# Designing a minibinder against a bacterial DUF1643 domain-containing protein

Target sequence: MPEFITKTFNENQTLSTATFSKCFKYRYSLTKKFNTGKGKLLFILLNPSKATEKVYDATIIRCEKRSKLLAYKQFRVCNLFAFRSTKPTELKKVSNPVGSLNNMFLKTSIKWSDKIICSWGRFGTLHKRDVEVIQIIKKYRTPVFHLGLTKNNQPKHLLYISYNKILTKWL

Starting binder sequence: EEISAIFKRLEKALKEFKPDKTFGFFDGYEKLSELVFEKNPELKKEYEKFQKKIEKSDEDELEEFEEELWELDVLFLKELVKIAQ

Structure prediction before any mutation:
Amino acid sequence: MPEFITKTFNENQTLSTATFSKCFKYRYSLTKKFNTGKGKLLFILLNPSKATEKVYDATIIRCEKRSKLLAYKQFRVCNLFAFRSTKPTELKKVSNPVGSLNNMFLKTSIKWSDKIICSWGRFGTLHKRDVEVIQIIKKYRTPVFHLGLTKNNQPKHLLYISYNKILTKWL
Amino acid sequence: EEISAIFKRLEKALKEFKPDKTFGFFDGYEKLSELVFEKNPELKKEYEKFQKKIEKSDEDELEEFEEELWELDVLFLKELVKIAQ
């Protein structure tokens, strides 16, 4: 029996789908599909914050706008850690910040996508999770990009990256 | 508000824009960005100044630059709409 819950919301010609753990402490994916465009764009970020199928946060707003600039029909957000938190430092206090199904949703979402943008920021090295997810990504042929690298060679978080910034091929 | 209106115009214009298939869509976007800065080199300089500020700032200070980034992006997107039409 799958131990996740799928919620769907359709508004303003956008179909939104989110998958959560049964306890709702984890969000494994958030997908938005538009009426126009082509292809499937995957963002891999650090961890989810407040956004759901019905609610935007600043990060999801910028993901959506960037997806539309690139003329994609759909985008999905997955994360290094599926634990929902507004503060990355809280990830250090949680016994299982990754979430039991997160690797499954990452694998299926990578296969689903035509292009991957990694944007998880400096804290991607927590628990060597960046290494683990990079190994998962490398099992697939989907092209991988970033919007710049931090000093510790992690893909910068897109929240403060201008829309004029072009994608740089990675991995 | 203002950025949302610009994005609605841009979405309409981008439906008609067909980037060179040899370079893919993101390569076409790169060409559009180059054309914006060719037409408005002062905007390029403003982005360069902004980037230097960000590089010198701590992560805790980045929220203070949110409005400046939005203002620069508004100008960029307006030029992009003109080129894509």

All structures and binding outcomes here come from computed models of the complex, and none is measured.

## Trial 1: E11D, F76G

Problem: The starting binder has no reliable placement on the target, so its contacts are unknown. What happens when E11D shortens an acid in helix 1 and F76G removes a ring from helix 4?

Solution: Predicted binding is weaker, and the starting sequence remains the working design. The variant cannot be placed either, so contacts offer no explanation, though glycine may destabilize the helix.

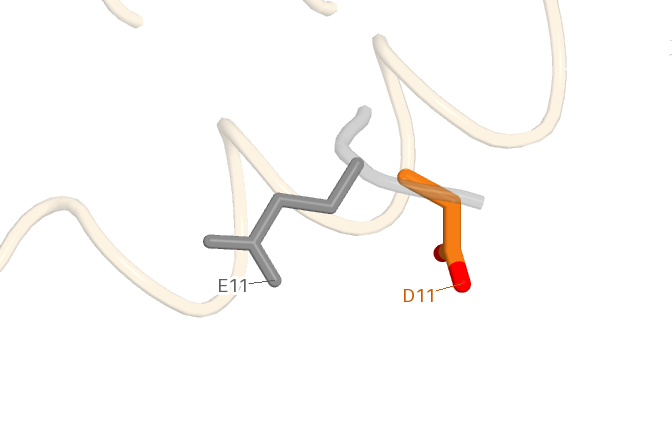
E11D, with the old binder laid onto the new pose, the old side chain gray and the new orange; target residues, blue in close-ups, are too distant to appear. The close-ups each come from a single predicted structure, whose polar contacts are dashed; the text follows the consensus of the predictions, so the two can differ.

## Trial 2: L62I, E66I, L77M

Problem: These helix 4 residues have no known target partners. Does a more hydrophobic helix, with two new isoleucines and a methionine, help?

Solution: By the model, the variant is less likely to bind, and it is dropped. Its placement stays uncertain. Isoleucine branches close to the backbone and may suit this helix poorly.

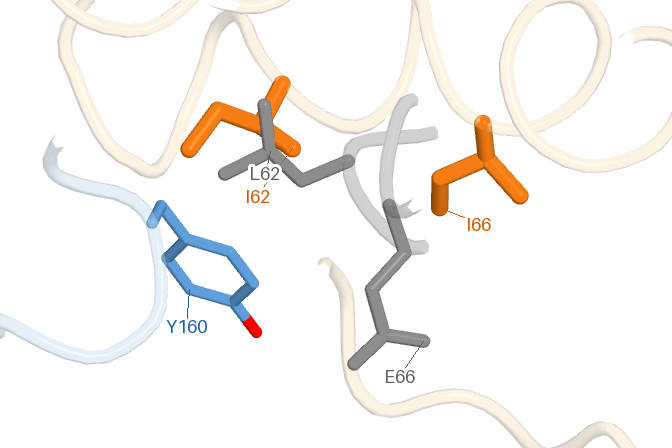
L62I and E66I, with target Tyr160.

## Trial 3: L14Q, Q51E, L62Q

Problem: Glutamine replaces leucines in helices 1 and 4, and helix 3 gains an acid. With the old contacts unknown, what does this added polarity do?

Solution: Predicted binding is improved, making this the working design. The binder now has a defined position: Gln14 rests against target Ala71, Glu51 forms a salt bridge with target Lys165, and Gln62 lies against target Tyr160. These contacts may settle its orientation, but no mutation can be credited alone.

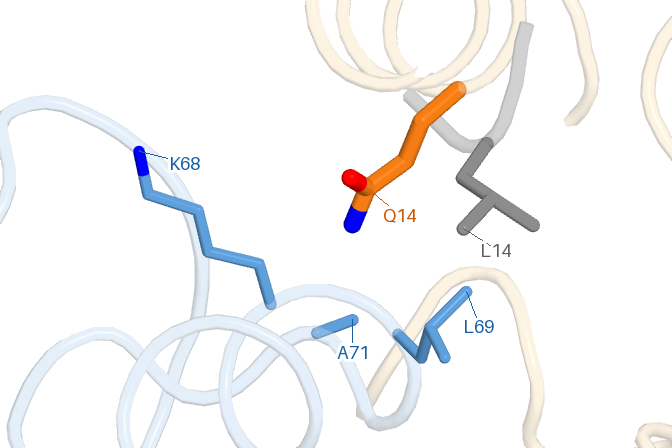
L14Q, with target Lys68, Leu69 and Ala71.

## Trial 4: E63L

Problem: Binder Glu63, in helix 4, only grazes target Tyr160. How does a hydrophobic leucine fare beside that ring?

Solution: Predicted binding is essentially unchanged, so Glu63 stays. Leucine finds no lasting partner, and the bridge from binder Glu51 to target Lys165 disappears. Hydrophobicity alone seems to offer little here.

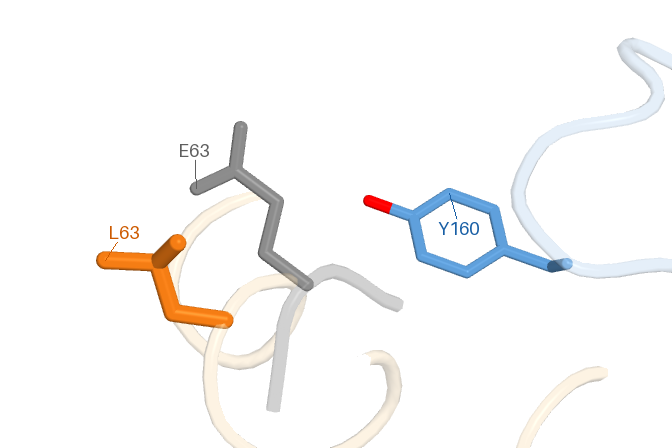
E63L, with target Tyr160.

## Trial 5: Q62F

Problem: Binder Gln62, in helix 4, lies against target Tyr160. What if it becomes aromatic?

Solution: The model finds binding about as likely as before, and Gln62 is retained. Phenylalanine meets the same tyrosine. Binder Leu77 gains contact with target Tyr163, while binder Glu51 loses its salt bridge and binder Glu66 leaves target Tyr160. These shifts may cancel.

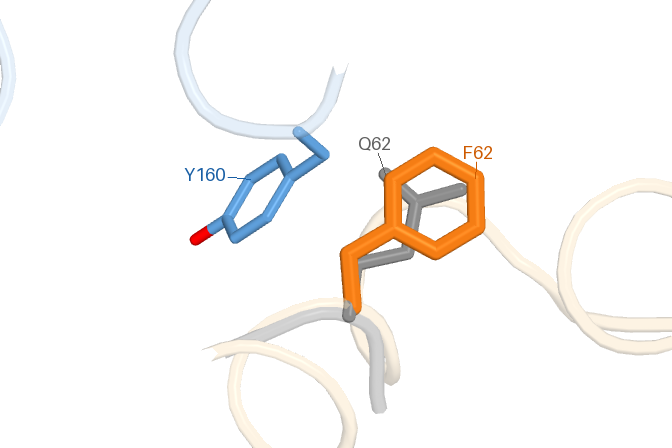
Q62F, with target Tyr160.

## Trial 6: E30M, F37V, F76R

Problem: Binder Glu30 in helix 2 touches target Ile166, while Phe37 in helix 2 and Phe76 in helix 4 sit against target Asn164. What follows from replacing the acid and both rings?

Solution: Predicted binding is reduced, and the mutations are discarded. The binder no longer has a dependable placement. Small valine and charged arginine may cover target Asn164 poorly, though E30M could also contribute.

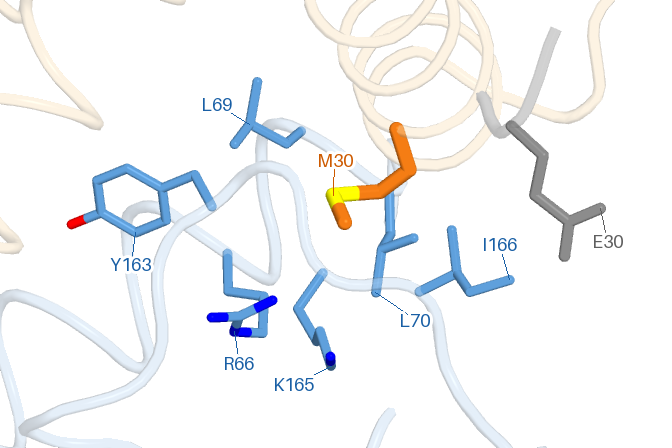
E30M, with the variant laid onto the earlier pose, near target Leu69, Leu70, Tyr163 and Ile166.

## Trial 7: S4D

Problem: Binder Ser4, early in helix 1, brushes target Lys65. What does aspartate do here?

Solution: Predicted binding is stronger, and S4D joins the working design. Aspartate forms a salt bridge with target Lys65, although binder Glu66 loses contact with target Tyr160. This mutation acts alone, and turning a glancing contact into a charge pair probably explains the gain.

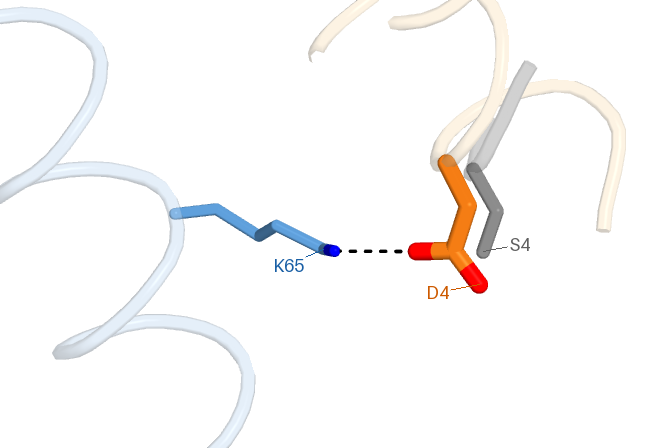
S4D, with target Lys65.

## Trial 8: F7M

Problem: Binder Phe7, in helix 1, lies across target Lys65, Lys68 and Leu69. How does flexible methionine compare?

Solution: Methionine weakens predicted binding, so Phe7 stays. The new side chain reaches target Lys68 and Leu69 but misses Lys65, and binder Gln14 loses its hydrogen bond to the target Lys68 backbone. A broad ring probably covers the lysines' hydrocarbon stems better and steadies helix 1.

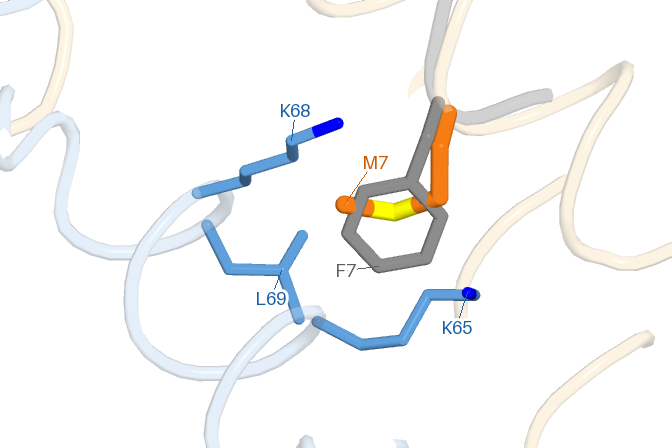
F7M, with target Lys65, Lys68 and Leu69.

## Trial 9: K49E, I54M, D73N

Problem: In binder helix 3, Lys49 has no persistent partner and Ile54 skims target Tyr160. Asp73, in helix 4, forms a salt bridge with target Arg62, touches target Ser162 and Tyr163, and hydrogen-bonds to the latter's backbone. What comes of reversing one charge, exchanging a hydrophobe and neutralizing the acid?

Solution: The variant is far less likely to bind, by the model, and is set aside. No reliable placement remains. D73N is the main suspect, since asparagine keeps aspartate's shape but lacks the charge that pairs with arginine. Its effect is not isolated, however.

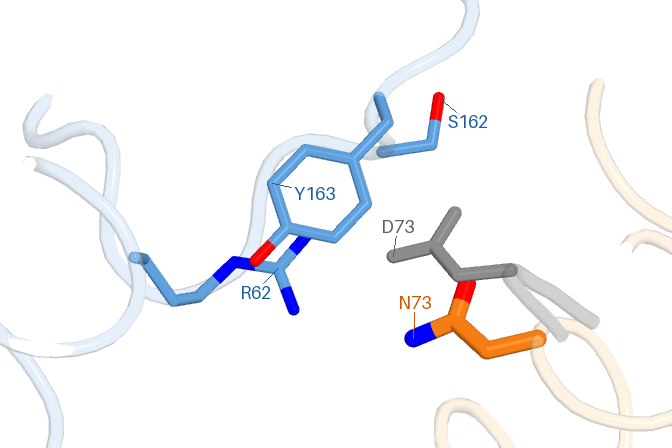
D73N, with the variant laid onto the earlier pose, near target Arg62, Ser162 and Tyr163.

## Trial 10: F7L, F23H, L77A

Problem: Binder Phe7 covers target Lys65, Lys68 and Leu69. Phe23, in a binder loop, meets target Tyr72, and Leu77 in helix 4 touches target Leu69 and Tyr163. How do smaller side chains fare?

Solution: Predicted binding is much weaker, and the working design stands. The model cannot place this variant with confidence. Lost hydrophobic contact around target Leu69 is a plausible cause, consistent with F7M, though all three mutations may contribute.

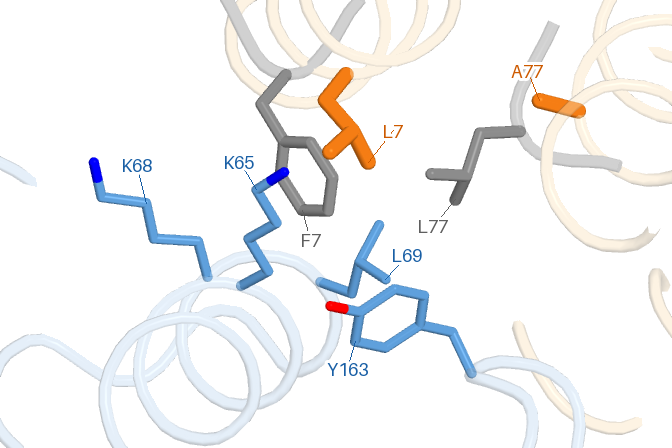
F7L and L77A, with target Lys65, Lys68, Leu69 and Tyr163.

## Trial 11: F50Y, E63K

Problem: Binder Phe50, in helix 3, lightly touches target Tyr160, to which binder Glu63 makes a backbone hydrogen bond. What happens when the ring gains a hydroxyl and the acid becomes a base?

Solution: Predicted binding improves, and both mutations are kept. Tyr50 hydrogen-bonds to the backbone of target Tyr160, while Lys63 only grazes that residue. Binder Glu66 regains contact there, and binder Glu59 loses its packing and salt bridge with target Arg122. The hydroxyl is the likelier source of the gain, but E63K may share in it.

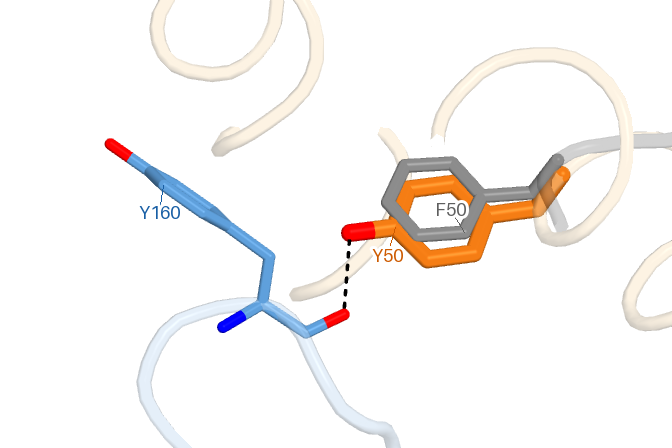
F50Y, with target Tyr160.

## Trial 12: F37M, E55V, F76H

Problem: Binder Phe37 and Phe76 rest against target Asn164, and Glu55 in helix 3 forms a salt bridge with target Lys156. What do methionine and histidine in place of the rings, and valine in place of the acid, bring?

Solution: Predicted binding is greatly reduced, so none is kept. Met37 and His76 still meet target Asn164, but Val55 scarcely reaches target Lys156. Binder Glu11 trades a hydrogen bond to target Thr36 for a bridge to target Lys68, and binder Ser33 hydrogen-bonds to target Asn164. Binder Leu10 and Gln14 lose their packing against target Leu69 and Ala71, respectively. The missing charge pair at position 55 and the helix 1 losses may outweigh the gains.

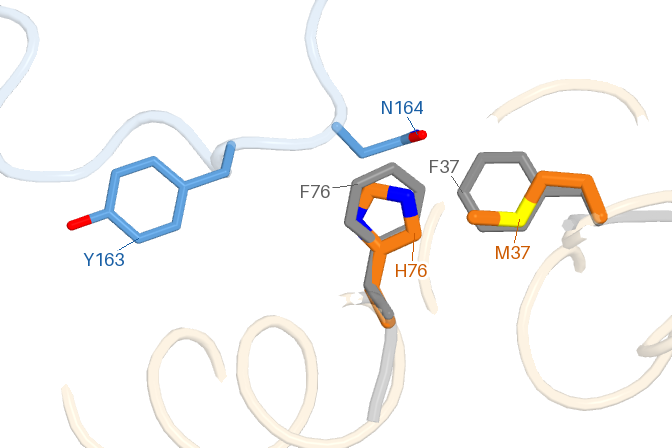
F76H and F37M, with target Tyr163 and Asn164.

## Trial 13: F25Q, F37L

Problem: Phe25, in a binder loop, skims target Leu69 and Ala71, while binder Phe37 meets target Asn164. What if glutamine and leucine take their places?

Solution: Predicted binding stays about level, and the variant is not adopted. Gln25 hydrogen-bonds to the target Lys38 backbone, while Leu37 hardly reaches target Asn164. Binder Phe26 moves from target Ala71 to Phe145 and Leu167, and binder Ser33 bonds to the target Asn164 backbone. Binder Gln14 loses its hold on target Lys68 and Ala71, so gains and losses may balance.

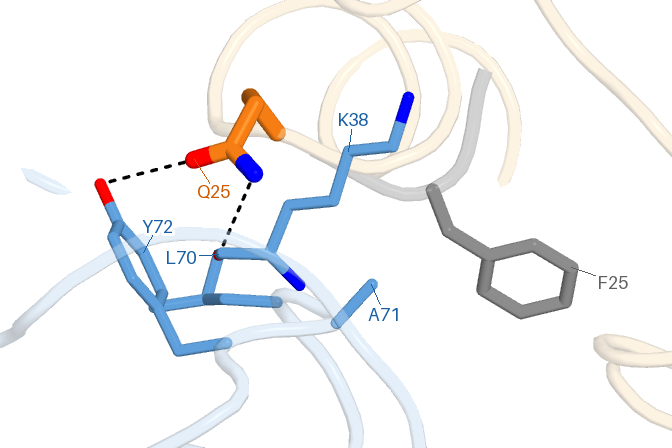
F25Q, with the old binder laid onto the new pose, near target Lys38, Leu70, Ala71 and Tyr72.

## Trial 14: F26E, Y29F, E55D

Problem: Phe26, in the binder loop, touches target Ala71. Tyr29, in helix 2, contacts target Leu69 and hydrogen-bonds to the target Tyr163 backbone, while binder Glu55 pairs with target Lys156. What results from charging the loop, removing the hydroxyl and shortening the acid?

Solution: By the model, this variant is more likely to bind, and it becomes the working design. Glu26 forms a salt bridge with target Lys115, Asp55 preserves the bridge to target Lys156, and Phe29 nestles among target Leu69, Leu70, Asn164 and Ile166. That largely hydrophobic patch may prefer a ring without a hydroxyl, although the individual effects cannot be separated.

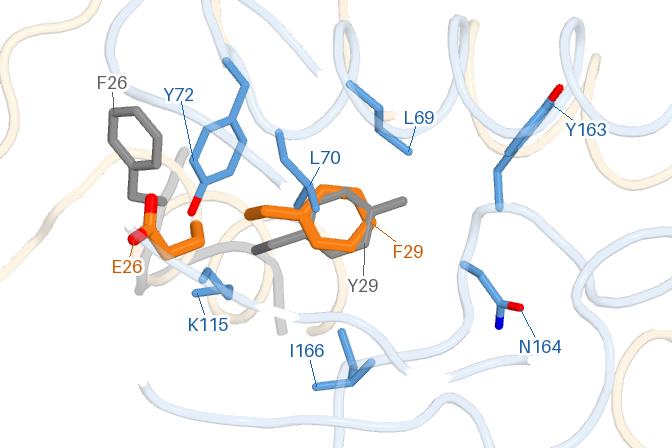
Y29F and F26E, with target residues including Leu69, Leu70, Lys115 and Ile166.

## Trial 15: Y47A, S57V

Problem: Binder Tyr47, in helix 3, lies against target Ser162 and Asn164, while Ser57, in a binder loop, has no regular partner. What happens with alanine and valine there?

Solution: Predicted binding is stronger, and both mutations are carried forward. Ala47 just brushes target Asn164, and Val57 has no lasting contact. Elsewhere, binder Glu51 bridges to target Lys165, binder Glu59 hydrogen-bonds to the target Arg122 backbone, and binder Leu72 meets target Ser162. Binder Glu11 loses its packing against target Thr36. Removing the bulky ring may let its neighbours settle closer, though valine could also reshape the loop.

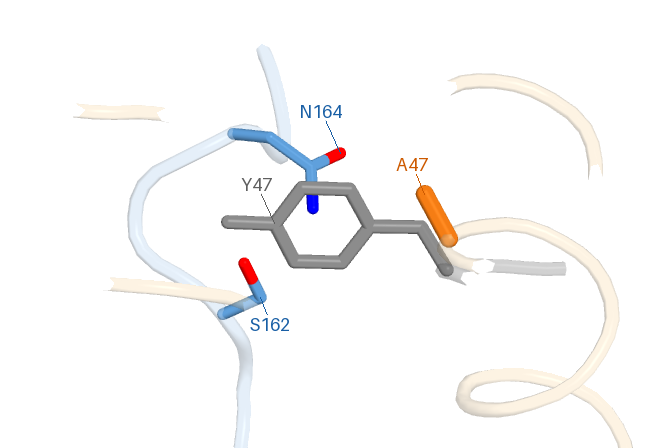
Y47A, with target Ser162 and Asn164.

## What the target wants from a binder

The best design is that of trial 15, with far stronger predicted binding than the start. It carries S4D, L14Q, F26E, Y29F, Y47A, F50Y, Q51E, E55D, S57V, L62Q and E63K.

Final sequence: EEIDAIFKRLEKAQKEFKPDKTFGFEDGFEKLSELVFEKNPELKKEAEKYEKKIDKVDEDEQKEFEEELWELDVLFLKELVKIAQ

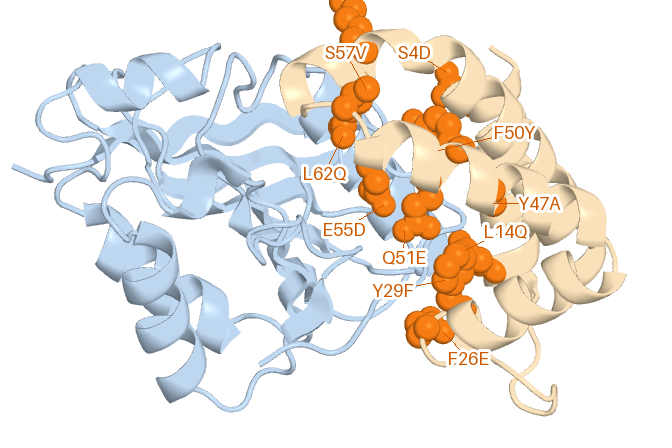
The whole final complex, with the target pale blue, the binder pale orange and side chains that differ from the start as orange spheres.

The predictions favor hydrophobic cover around target Leu69, supplied by binder Phe7, Leu10 and Phe29, and against target Tyr163, supplied by binder Phe76 and Leu77. They also favor acids facing the target's basic residues: binder Asp4, Glu51, Asp55 and Asp73 pair with target Lys65, Lys165, Lys156 and Arg62, respectively. Hydrogen-bond donors, binder Gln14 and Tyr50, reach the target backbone, and a small residue appears to suit binder position 47.

Single mutations support Asp4 and Phe7, while the other preferences are inferred from contacts and grouped mutations. The predictions argue against replacing the binder's phenylalanines at 7 and 76, trimming Leu77, or removing the charge at 55 or 73. Extra hydrophobicity at binder positions 62 and 63 brings no predicted benefit.